User: How can a nanobody grip a surface where greasy side chains sit beside charged ones, when it must cover the former without stripping water from the latter and leaving them unpaired? The target is the toxin component of a bacterial toxin-antitoxin system, or possibly one domain of it.

Target sequence: MEFEYDPAKSAKNLAKHGIDFEQAQRMWDNSKTVTLIAPNPGNDDVRYIVLGMIDGRHWTAITTKRGKRILIISVRRSRKNEEAYYDSQD

Starting nanobody: EVQLVESGGGLVQPGGSLRLSCAASGFTVSDYSMSWVRQAPGKGLEWIGRIDKYGNTKYNPSLKSLVTISRDNSKNTLYLQMNSLRAEDTATYYCARDVIGDEYIGYWGQGTTVTVSS

This is the structural model for those sequences.
């Protein structure tokens, strides 16, 4: 699993949400992930919504694909309905 | 068990039309928003459109003139009508159930392949 991201956006994400994009990559380590798609009339830039956990906490990553690499756009704590969906998916 | 099975794909000539079907089991399609998406070879997923539980449709603006989504509640089946097909419409087509208050697309079938070629 290879990742890329804008380092300036990663630093802003840390300040705003308490996690940078290096730390967020742990969502894909041995943890269950649930991948969803956000329908968007913008049509060319499909965004993947990844639900996962790090150290018992639910996180939601907004991503897109660059070839075989995952571009991390933002990461935040999951909303309650996202947590519920993640937990229901065993 | 929730299952979605797409069918109706195949080889079609440019300018042709095709209707795809999505047979659902394990849930009632009219209780959910349902979407069609596609993936062309070597590209990412592209959202085509959706039909909500009330029958209202919304389409990707770039595809709006080419596609129509409908459903038959008595057969628990979703349809995608495609017209004026071109080579760039060659893709695997998936139906999917929207999730998390219809914000996201979470579950889809294995897909049916449409090839547009002479």
């Amino acid at each position: 699993m290879e990742f890329e991201y804008d380092p300036a956006k990663s630093a802003k994400n840390l300040a705003k949400h308490g996690i940078d994009f290096e730390q967020a990559q742990r969502m894909w380590d041995n943890s269950k992930t649930v991948t969803l798609i956000a329908p968007n009339p913008g049509n060319d830039d499909v965004r993947y919504i990844v639900l996962g956990m790090i150290d018992g906490r639910h996180w939601t990553a907004i991503t897109t694909k660059r070839g075989k690499r995952i571009l991390i756009i933002s990461v935040r704590r999951s909303r309650k309905n996202e947590e519920a969906y993640y937990d229901s998916q065993d | 068990e929730v299952q979605l099975v797409e069918s109706g794909g195949g080889l079609v000539q440019p300018g042709g039309s095709l209707r795809l079907s999505c047979a659902a089991s394990g849930f009632t399609v009219s209780d959910y928003s349902m979407s069609w998406v596609r993936q062309a070879p070597g590209k990412g997923l592209e959202w085509i459109g959706r039909i909500d539980k009330y029958g209202n449709t919304k389409y990707n603006p770039s595809l709006k003139s080419l596609v129509t989504i409908s459903r038959d509640n008595s057969k628990n089946t979703l349809y995608l009508q495609m017209n004026s097909l071109r080579a760039e419409d060659t893709a695997t087509y998936y139906c999917a159930r929207d999730v998390i208050g219809d914000e996201y697309i979470g579950y889809w079938g294995q897909g049916t392949t449409v090839t547009v070629s002479s």

Reply: It needs to match both shape and polarity. The structures and outcomes discussed here all come from computation, with no experimental measurement. Numbering is sequential along each chain and follows no antibody scheme.

At the start, the nanobody's CDR3 loop lies across the target strand bearing Leu36 and Ile37 and reaches the helix bearing Glu82 and Tyr85. The nanobody's framework adds packing through Leu45, Trp47, Pro61 and Trp108. Each mutant is compared with the parent sequence, the best nanobody so far.

User: What happens with tryptophan in place of Ile100 and histidine in place of Tyr104, both in CDR3?

Reply: This mutant is predicted to bind worse. In the parent sequence, Ile100 rests against target Leu36, Asn81, Glu82 and Tyr85, while Tyr104 covers target Leu36, Ala38 and Ile49 and hydrogen-bonds to Glu82. Tryptophan may be too bulky and histidine too short, but the mutant has no reliable bound model, so its contacts are unknown.

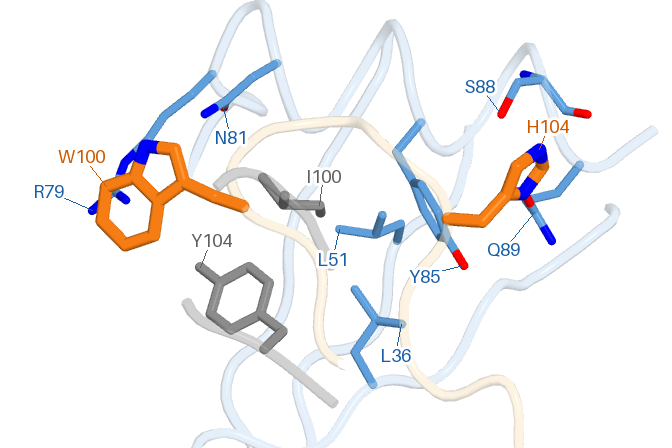
Trp100 and His104 (orange) are overlaid on the parent's pose, with the old side chains in gray and target residues including Leu36 and Tyr85 in blue. Each close-up shows one of several predicted models, with close polar atoms joined by dashes; the discussion ignores those that don't recur across predictions.

User: And threonine in place of Ile100, with alanine in place of Ile105?

Reply: Computed binding goes down. Ile105, also in CDR3, hydrogen-bonds backbone to backbone with target Ile37, and lies against that residue and Pro39. Both substitutions remove nonpolar surface, which plausibly weakens packing, though the mutant cannot be placed with confidence.

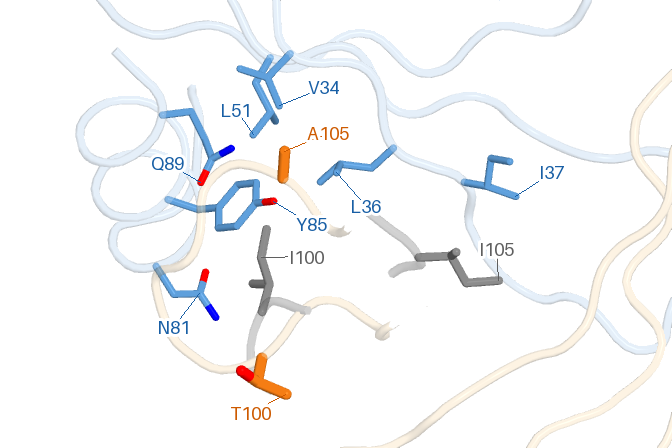
Thr100 and Ala105 are laid onto the parent's pose near target Leu36, Ile37 and Tyr85.

User: What about proline in place of Val99 and glutamine in place of Ile100?

Reply: The pair is predicted to bind worse. Val99 normally touches target Leu36 and Tyr85. Proline could restrict the CDR3 backbone, and glutamine puts a polar amide where hydrocarbon sits. Without a dependable pose, neither can be singled out.

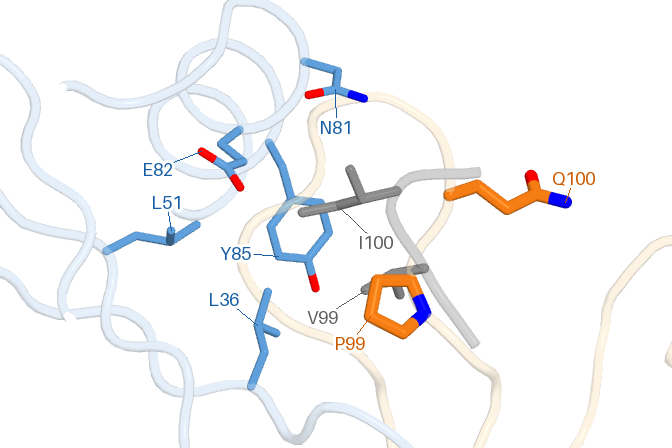
Pro99 and Gln100 appear on the parent's pose with target Leu36, Glu82 and Tyr85.

User: Alanine in place of Val99, together with arginine in place of Tyr104?

Reply: Computed binding falls, and the mutant's position is uncertain. Alanine offers less surface to target Leu36 and Tyr85. Arginine could in principle pair with target Glu82, but it is probably a poor replacement for an aromatic ring against target Leu36, Ala38 and Ile49.

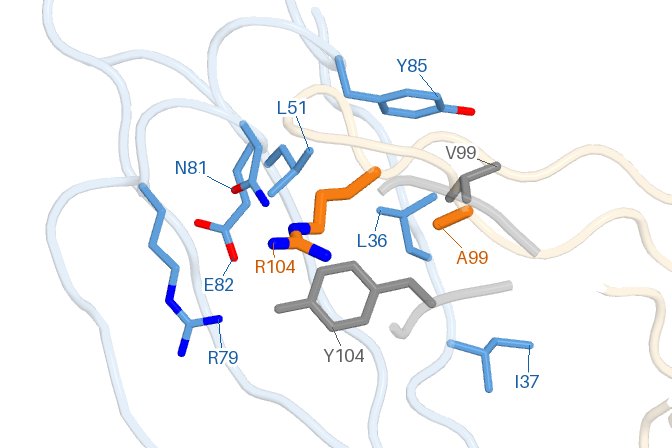
Ala99 and Arg104 are superimposed on the parent's pose beside target Leu36, Arg79 and Glu82.

User: How does the nanobody fare with glutamate in place of Tyr104 and tryptophan in place of Ile105?

Reply: It is predicted to bind worse. Glutamate would bring negative charge to where tyrosine bonds with target Glu82, and tryptophan might crowd the backbone pairing at target Ile37. Both ideas rest on the parent's contacts, since no trustworthy complex emerges.

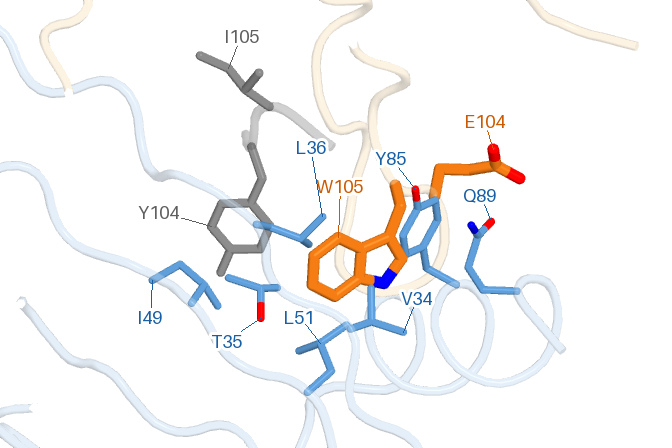
Glu104 and Trp105 are set on the parent's pose with target Leu36, Ile49 and Tyr85.

User: What of glycine in place of Ile100 and serine in place of Glu103?

Reply: Computed binding drops. Glycine removes the side chain that meets the target helix, and serine cannot keep the salt bridge between CDR3's Glu103 and target Arg79. The mutant has no clear placement, and the cost cannot be divided between the substitutions.

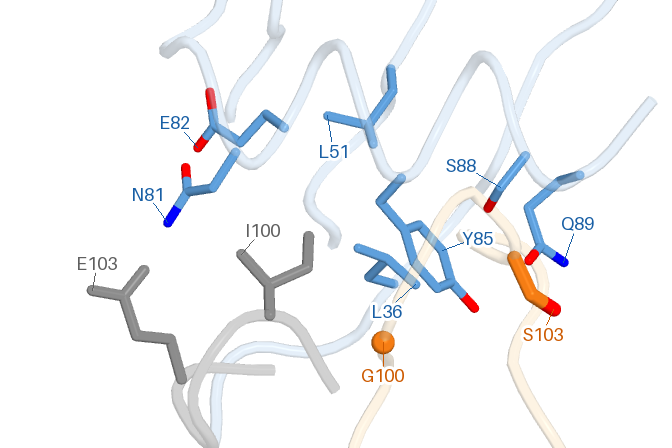
Gly100 and Ser103 are mapped onto the parent's pose near target Asn81, Glu82 and Tyr85.

User: And isoleucine in place of Val99, with valine in place of Ile105?

Reply: This mutant is also predicted to bind worse, with no reliable pose. It adds a carbon beside target Leu36 and Tyr85 and removes one beside target Ile37 and Pro39. The chemistry hardly changes, so exact shape may matter at one or both positions.

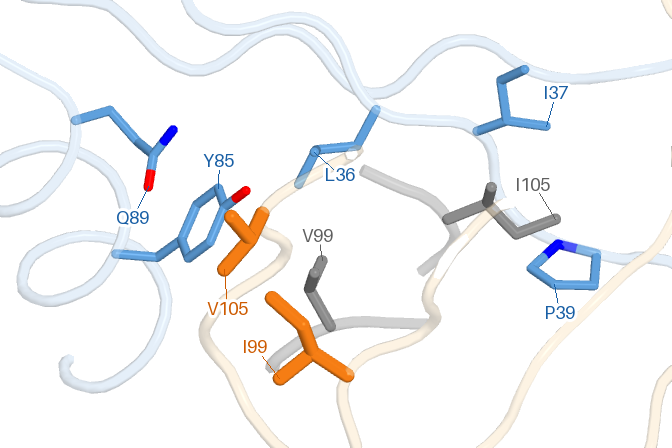
Ile99 and Val105 are overlaid on the parent's pose with target Leu36, Ile37, Pro39 and Tyr85.

User: What follows from glycine in place of both Ile100 and Asp102?

Reply: Computed binding goes down, so the starting nanobody remains the parent sequence. Asp102 has no lasting contact with the target, but Ile100 has packing to lose, and extra glycines may loosen CDR3. How this mutant would sit is unresolved.

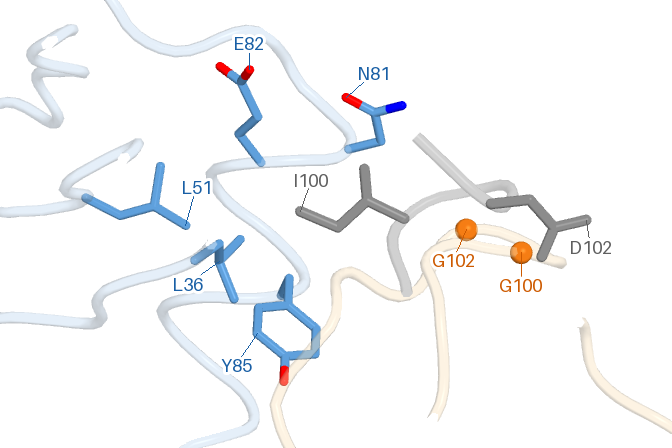
Gly100 and Gly102 are laid onto the parent's pose near target Leu36, Asn81 and Tyr85.

User: What about phenylalanine in place of Asp98 and lysine in place of Glu103?

Reply: This mutant is predicted to bind far better and becomes the parent sequence. Asp98, in CDR3, makes no consistent target contact, whereas Phe98 lies against target Pro39, and aromatic rings pack well on proline. Lys103 trades the salt bridge with target Arg79 for a nearby like charge. Nanobody Leu45 also loses touch with target Ile37, and nanobody Ile100 with target Leu36. The new ring plausibly outweighs these losses, although neither substitution is tested alone.

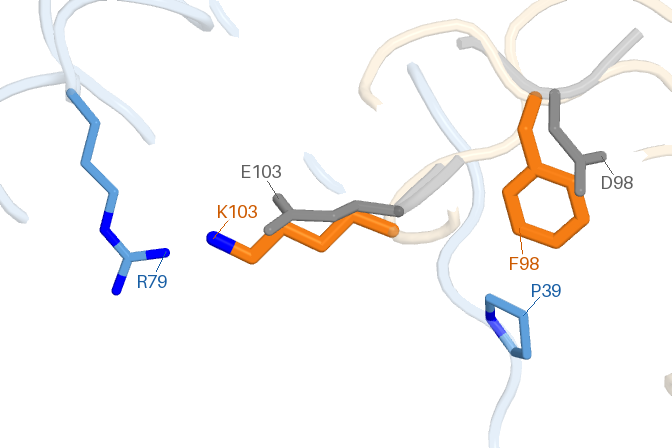
Phe98 and Lys103 are shown with target Pro39 and Arg79.

User: On that parent, what does aspartate in place of Ile100 do, with tyrosine in place of Ile105?

Reply: Computed binding falls sharply, and no convincing pose remains. Aspartate would put an acid beside target Glu82, where isoleucine supplies neutral packing. Tyrosine may be too large for the close approach to target Ile37.

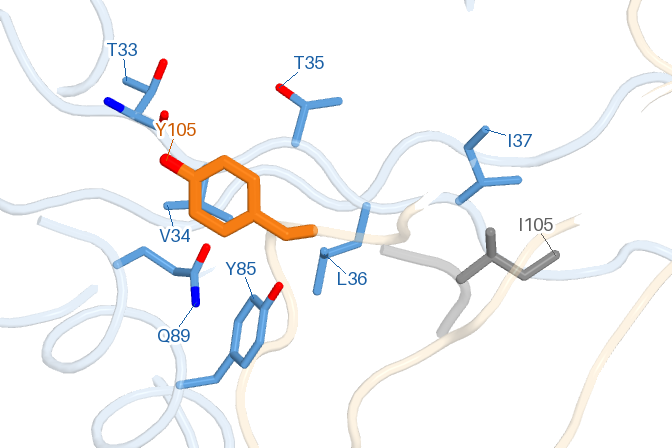
Tyr105 is superimposed on the parent's pose near target Thr35, Leu36 and Ile37.

User: And lysine in place of Ile100, with tyrosine in place of Gly106?

Reply: The mutant is predicted to bind much worse. Gly106, in CDR3, only grazes target Leu36 and Tyr85, and a ring there may require the loop to shift. Lysine replaces compact packing on the target helix with a flexible, charged chain. The new contacts cannot be modelled dependably.

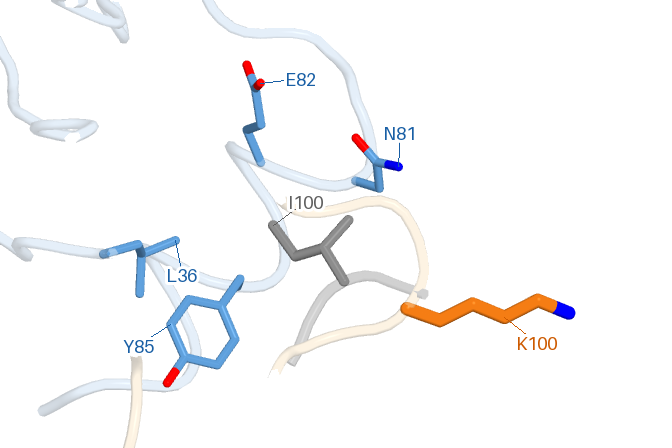
Lys100 is placed on the parent's pose among target Leu36, Asn81, Glu82 and Tyr85.

User: What happens with arginine in place of Tyr54, in CDR2, and threonine in place of Lys103?

Reply: Computed binding goes up, and both substitutions join Phe98 in the parent sequence. Thr103 removes the positive charge near target Arg79 and lightly brushes target Ile37, Ala38 and Pro39. Relief of repulsion is a reasonable explanation. Neither tyrosine nor arginine at position 54 keeps in contact with the target, so the contacts cannot explain any share it has in the gain.

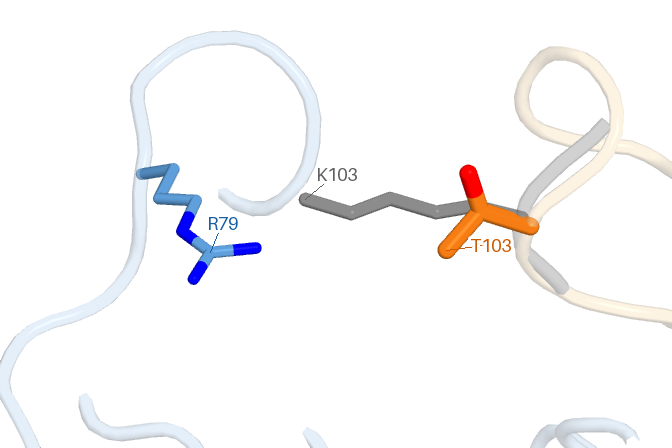
Threonine in place of Lys103 is shown with target Arg79.

User: How about arginine in place of Ile100 and aspartate in place of Gly106?

Reply: That mutant is predicted to bind far worse and lacks a credible pose. Arginine may fit poorly where isoleucine meets target Asn81, Glu82 and Tyr85, despite the opposite charge on offer. Aspartate would bring a charge near nonpolar target Leu36, which glycine just skims.

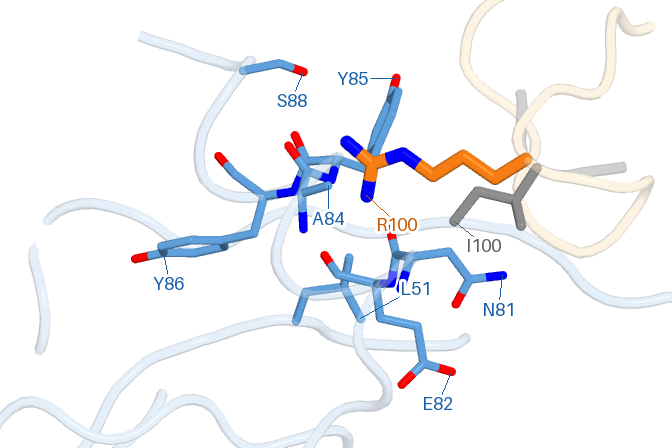
Arg100 is overlaid on the parent's pose beside target Asn81, Glu82 and Tyr85.

User: Aspartate in place of Tyr104, along with tyrosine in place of Ile105?

Reply: Computed binding drops steeply. In this parent, Tyr104 hydrogen-bonds to target Arg76 as well as Glu82, while its ring covers target Leu36, Ala38 and Ile49. Aspartate is probably too short and polar to do both jobs, and Tyr105 may disturb the pairing with target Ile37. The mutant's own arrangement is uncertain.

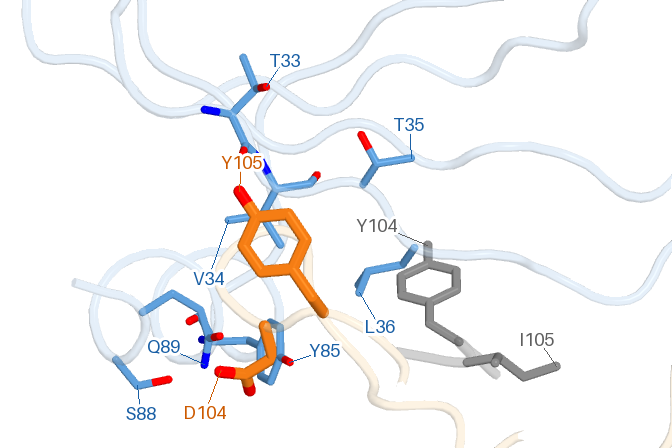
Asp104 and Tyr105 are laid onto the parent's pose near target Thr35, Leu36 and Tyr85.

User: What about leucine in place of both Ile100 and Ile105?

Reply: It is predicted to bind far worse. Leu100 still meets target Asn81, Glu82 and Tyr85, and Leu105 keeps the backbone bond and packing with target Ile37 while also reaching Pro39. The losses lie elsewhere: nanobody Tyr104 no longer hydrogen-bonds to target Arg76 or Glu82, and nanobody Leu45 loses the backbone bond it makes with target Val46 in the parent. Moving a side chain's branch point may thus shift other parts of the interface.

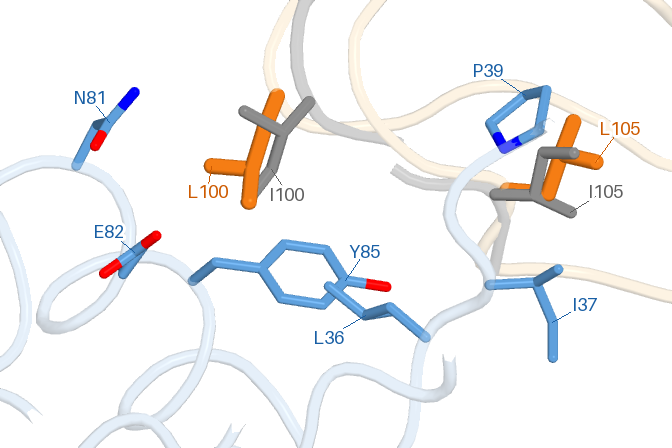
Leu100 and Leu105 are shown with target Ile37, Pro39, Glu82 and Tyr85.

User: And aspartate in place of Phe98, with leucine in place of Ile105?

Reply: Computed binding goes down a long way, leaving no reliable pose. Restoring aspartate removes the ring that covers target Pro39. That fits a useful role for Phe98 without proving it, since leucine beside target Ile37 is also present in the previous mutant.

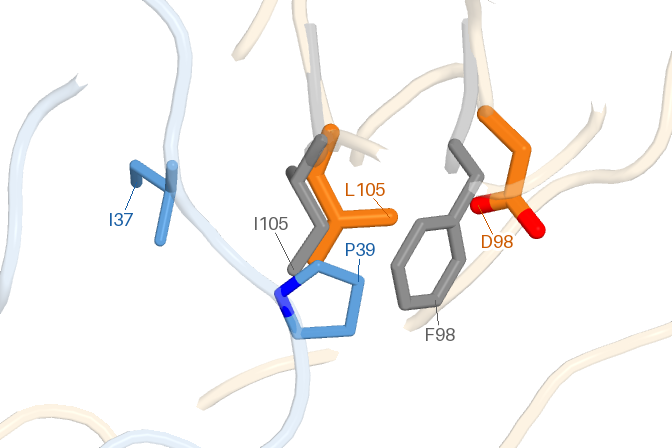
Asp98 and Leu105 are shown with target Ile37 and Pro39.

User: What does methionine in place of Ile100 do, with arginine in place of Gly106?

Reply: The mutant is predicted to bind much worse, so the parent sequence stays. Met100 retains the contacts with the target helix, and Arg106 lies against target Val34, Leu36 and Tyr85. However, nanobody Val99 loses contact with target Leu36, and nanobody Tyr104 loses its bond to target Arg76. The added contacts seem to come at the expense of more useful ones.

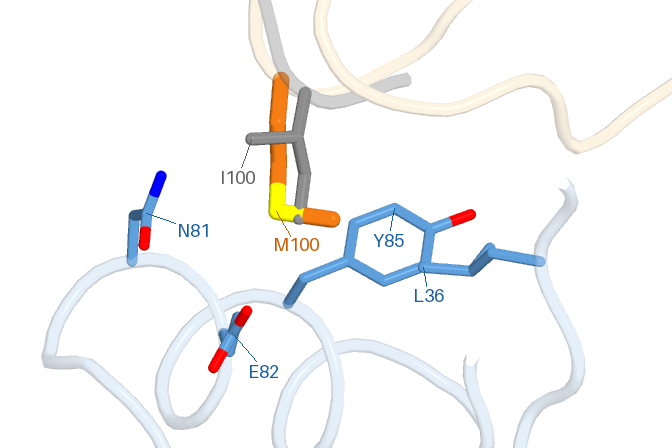
Met100 is shown with target Leu36, Asn81, Glu82 and Tyr85.

User: Which design comes out best overall?

Reply: The one with arginine in place of Tyr54, phenylalanine in place of Asp98 and threonine in place of Glu103. It is predicted to bind far better than the starting nanobody, and its interface is modelled with confidence.

Final sequence: EVQLVESGGGLVQPGGSLRLSCAASGFTVSDYSMSWVRQAPGKGLEWIGRIDKRGNTKYNPSLKSLVTISRDNSKNTLYLQMNSLRAEDTATYYCARFVIGDTYIGYWGQGTTVTVSS

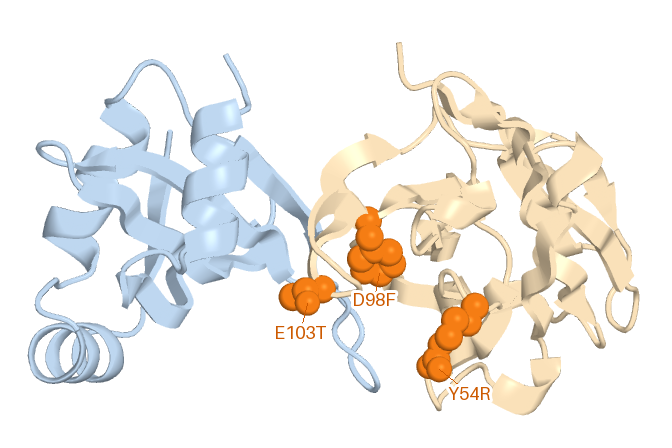
The whole final complex shows the target in pale blue and the nanobody in pale orange, with Arg54, Phe98 and Thr103 as orange spheres.

User: So what does this target want from a binder?

Reply: The predictions favor a closely fitted, largely nonpolar CDR3. That means an aromatic ring at 98 against target Pro39, valine at 99 against target Leu36 and Tyr85, isoleucine at 100 on the target helix, and isoleucine at 105 paired through its backbone with target Ile37. Tyrosine at 104 suits the mixed surface, covering hydrophobic residues while bonding to target Arg76 and Glu82. A small neutral residue appears to suit 103, and glycine 106.

The framework completes the modelled interface, with Leu45 on target Val46 and Tyr48, Trp47 and Pro61 on target Pro41, Asn60 bonded to the backbone of target Gly42, and Trp108 on target Ile37.

The predictions argue against positive charge near target Arg79, charge or bulk at 106, and changes of size, charge or even branching at 99, 100, 104 and 105. Because the substitutions come in pairs, each of these preferences is an inference from the overall pattern.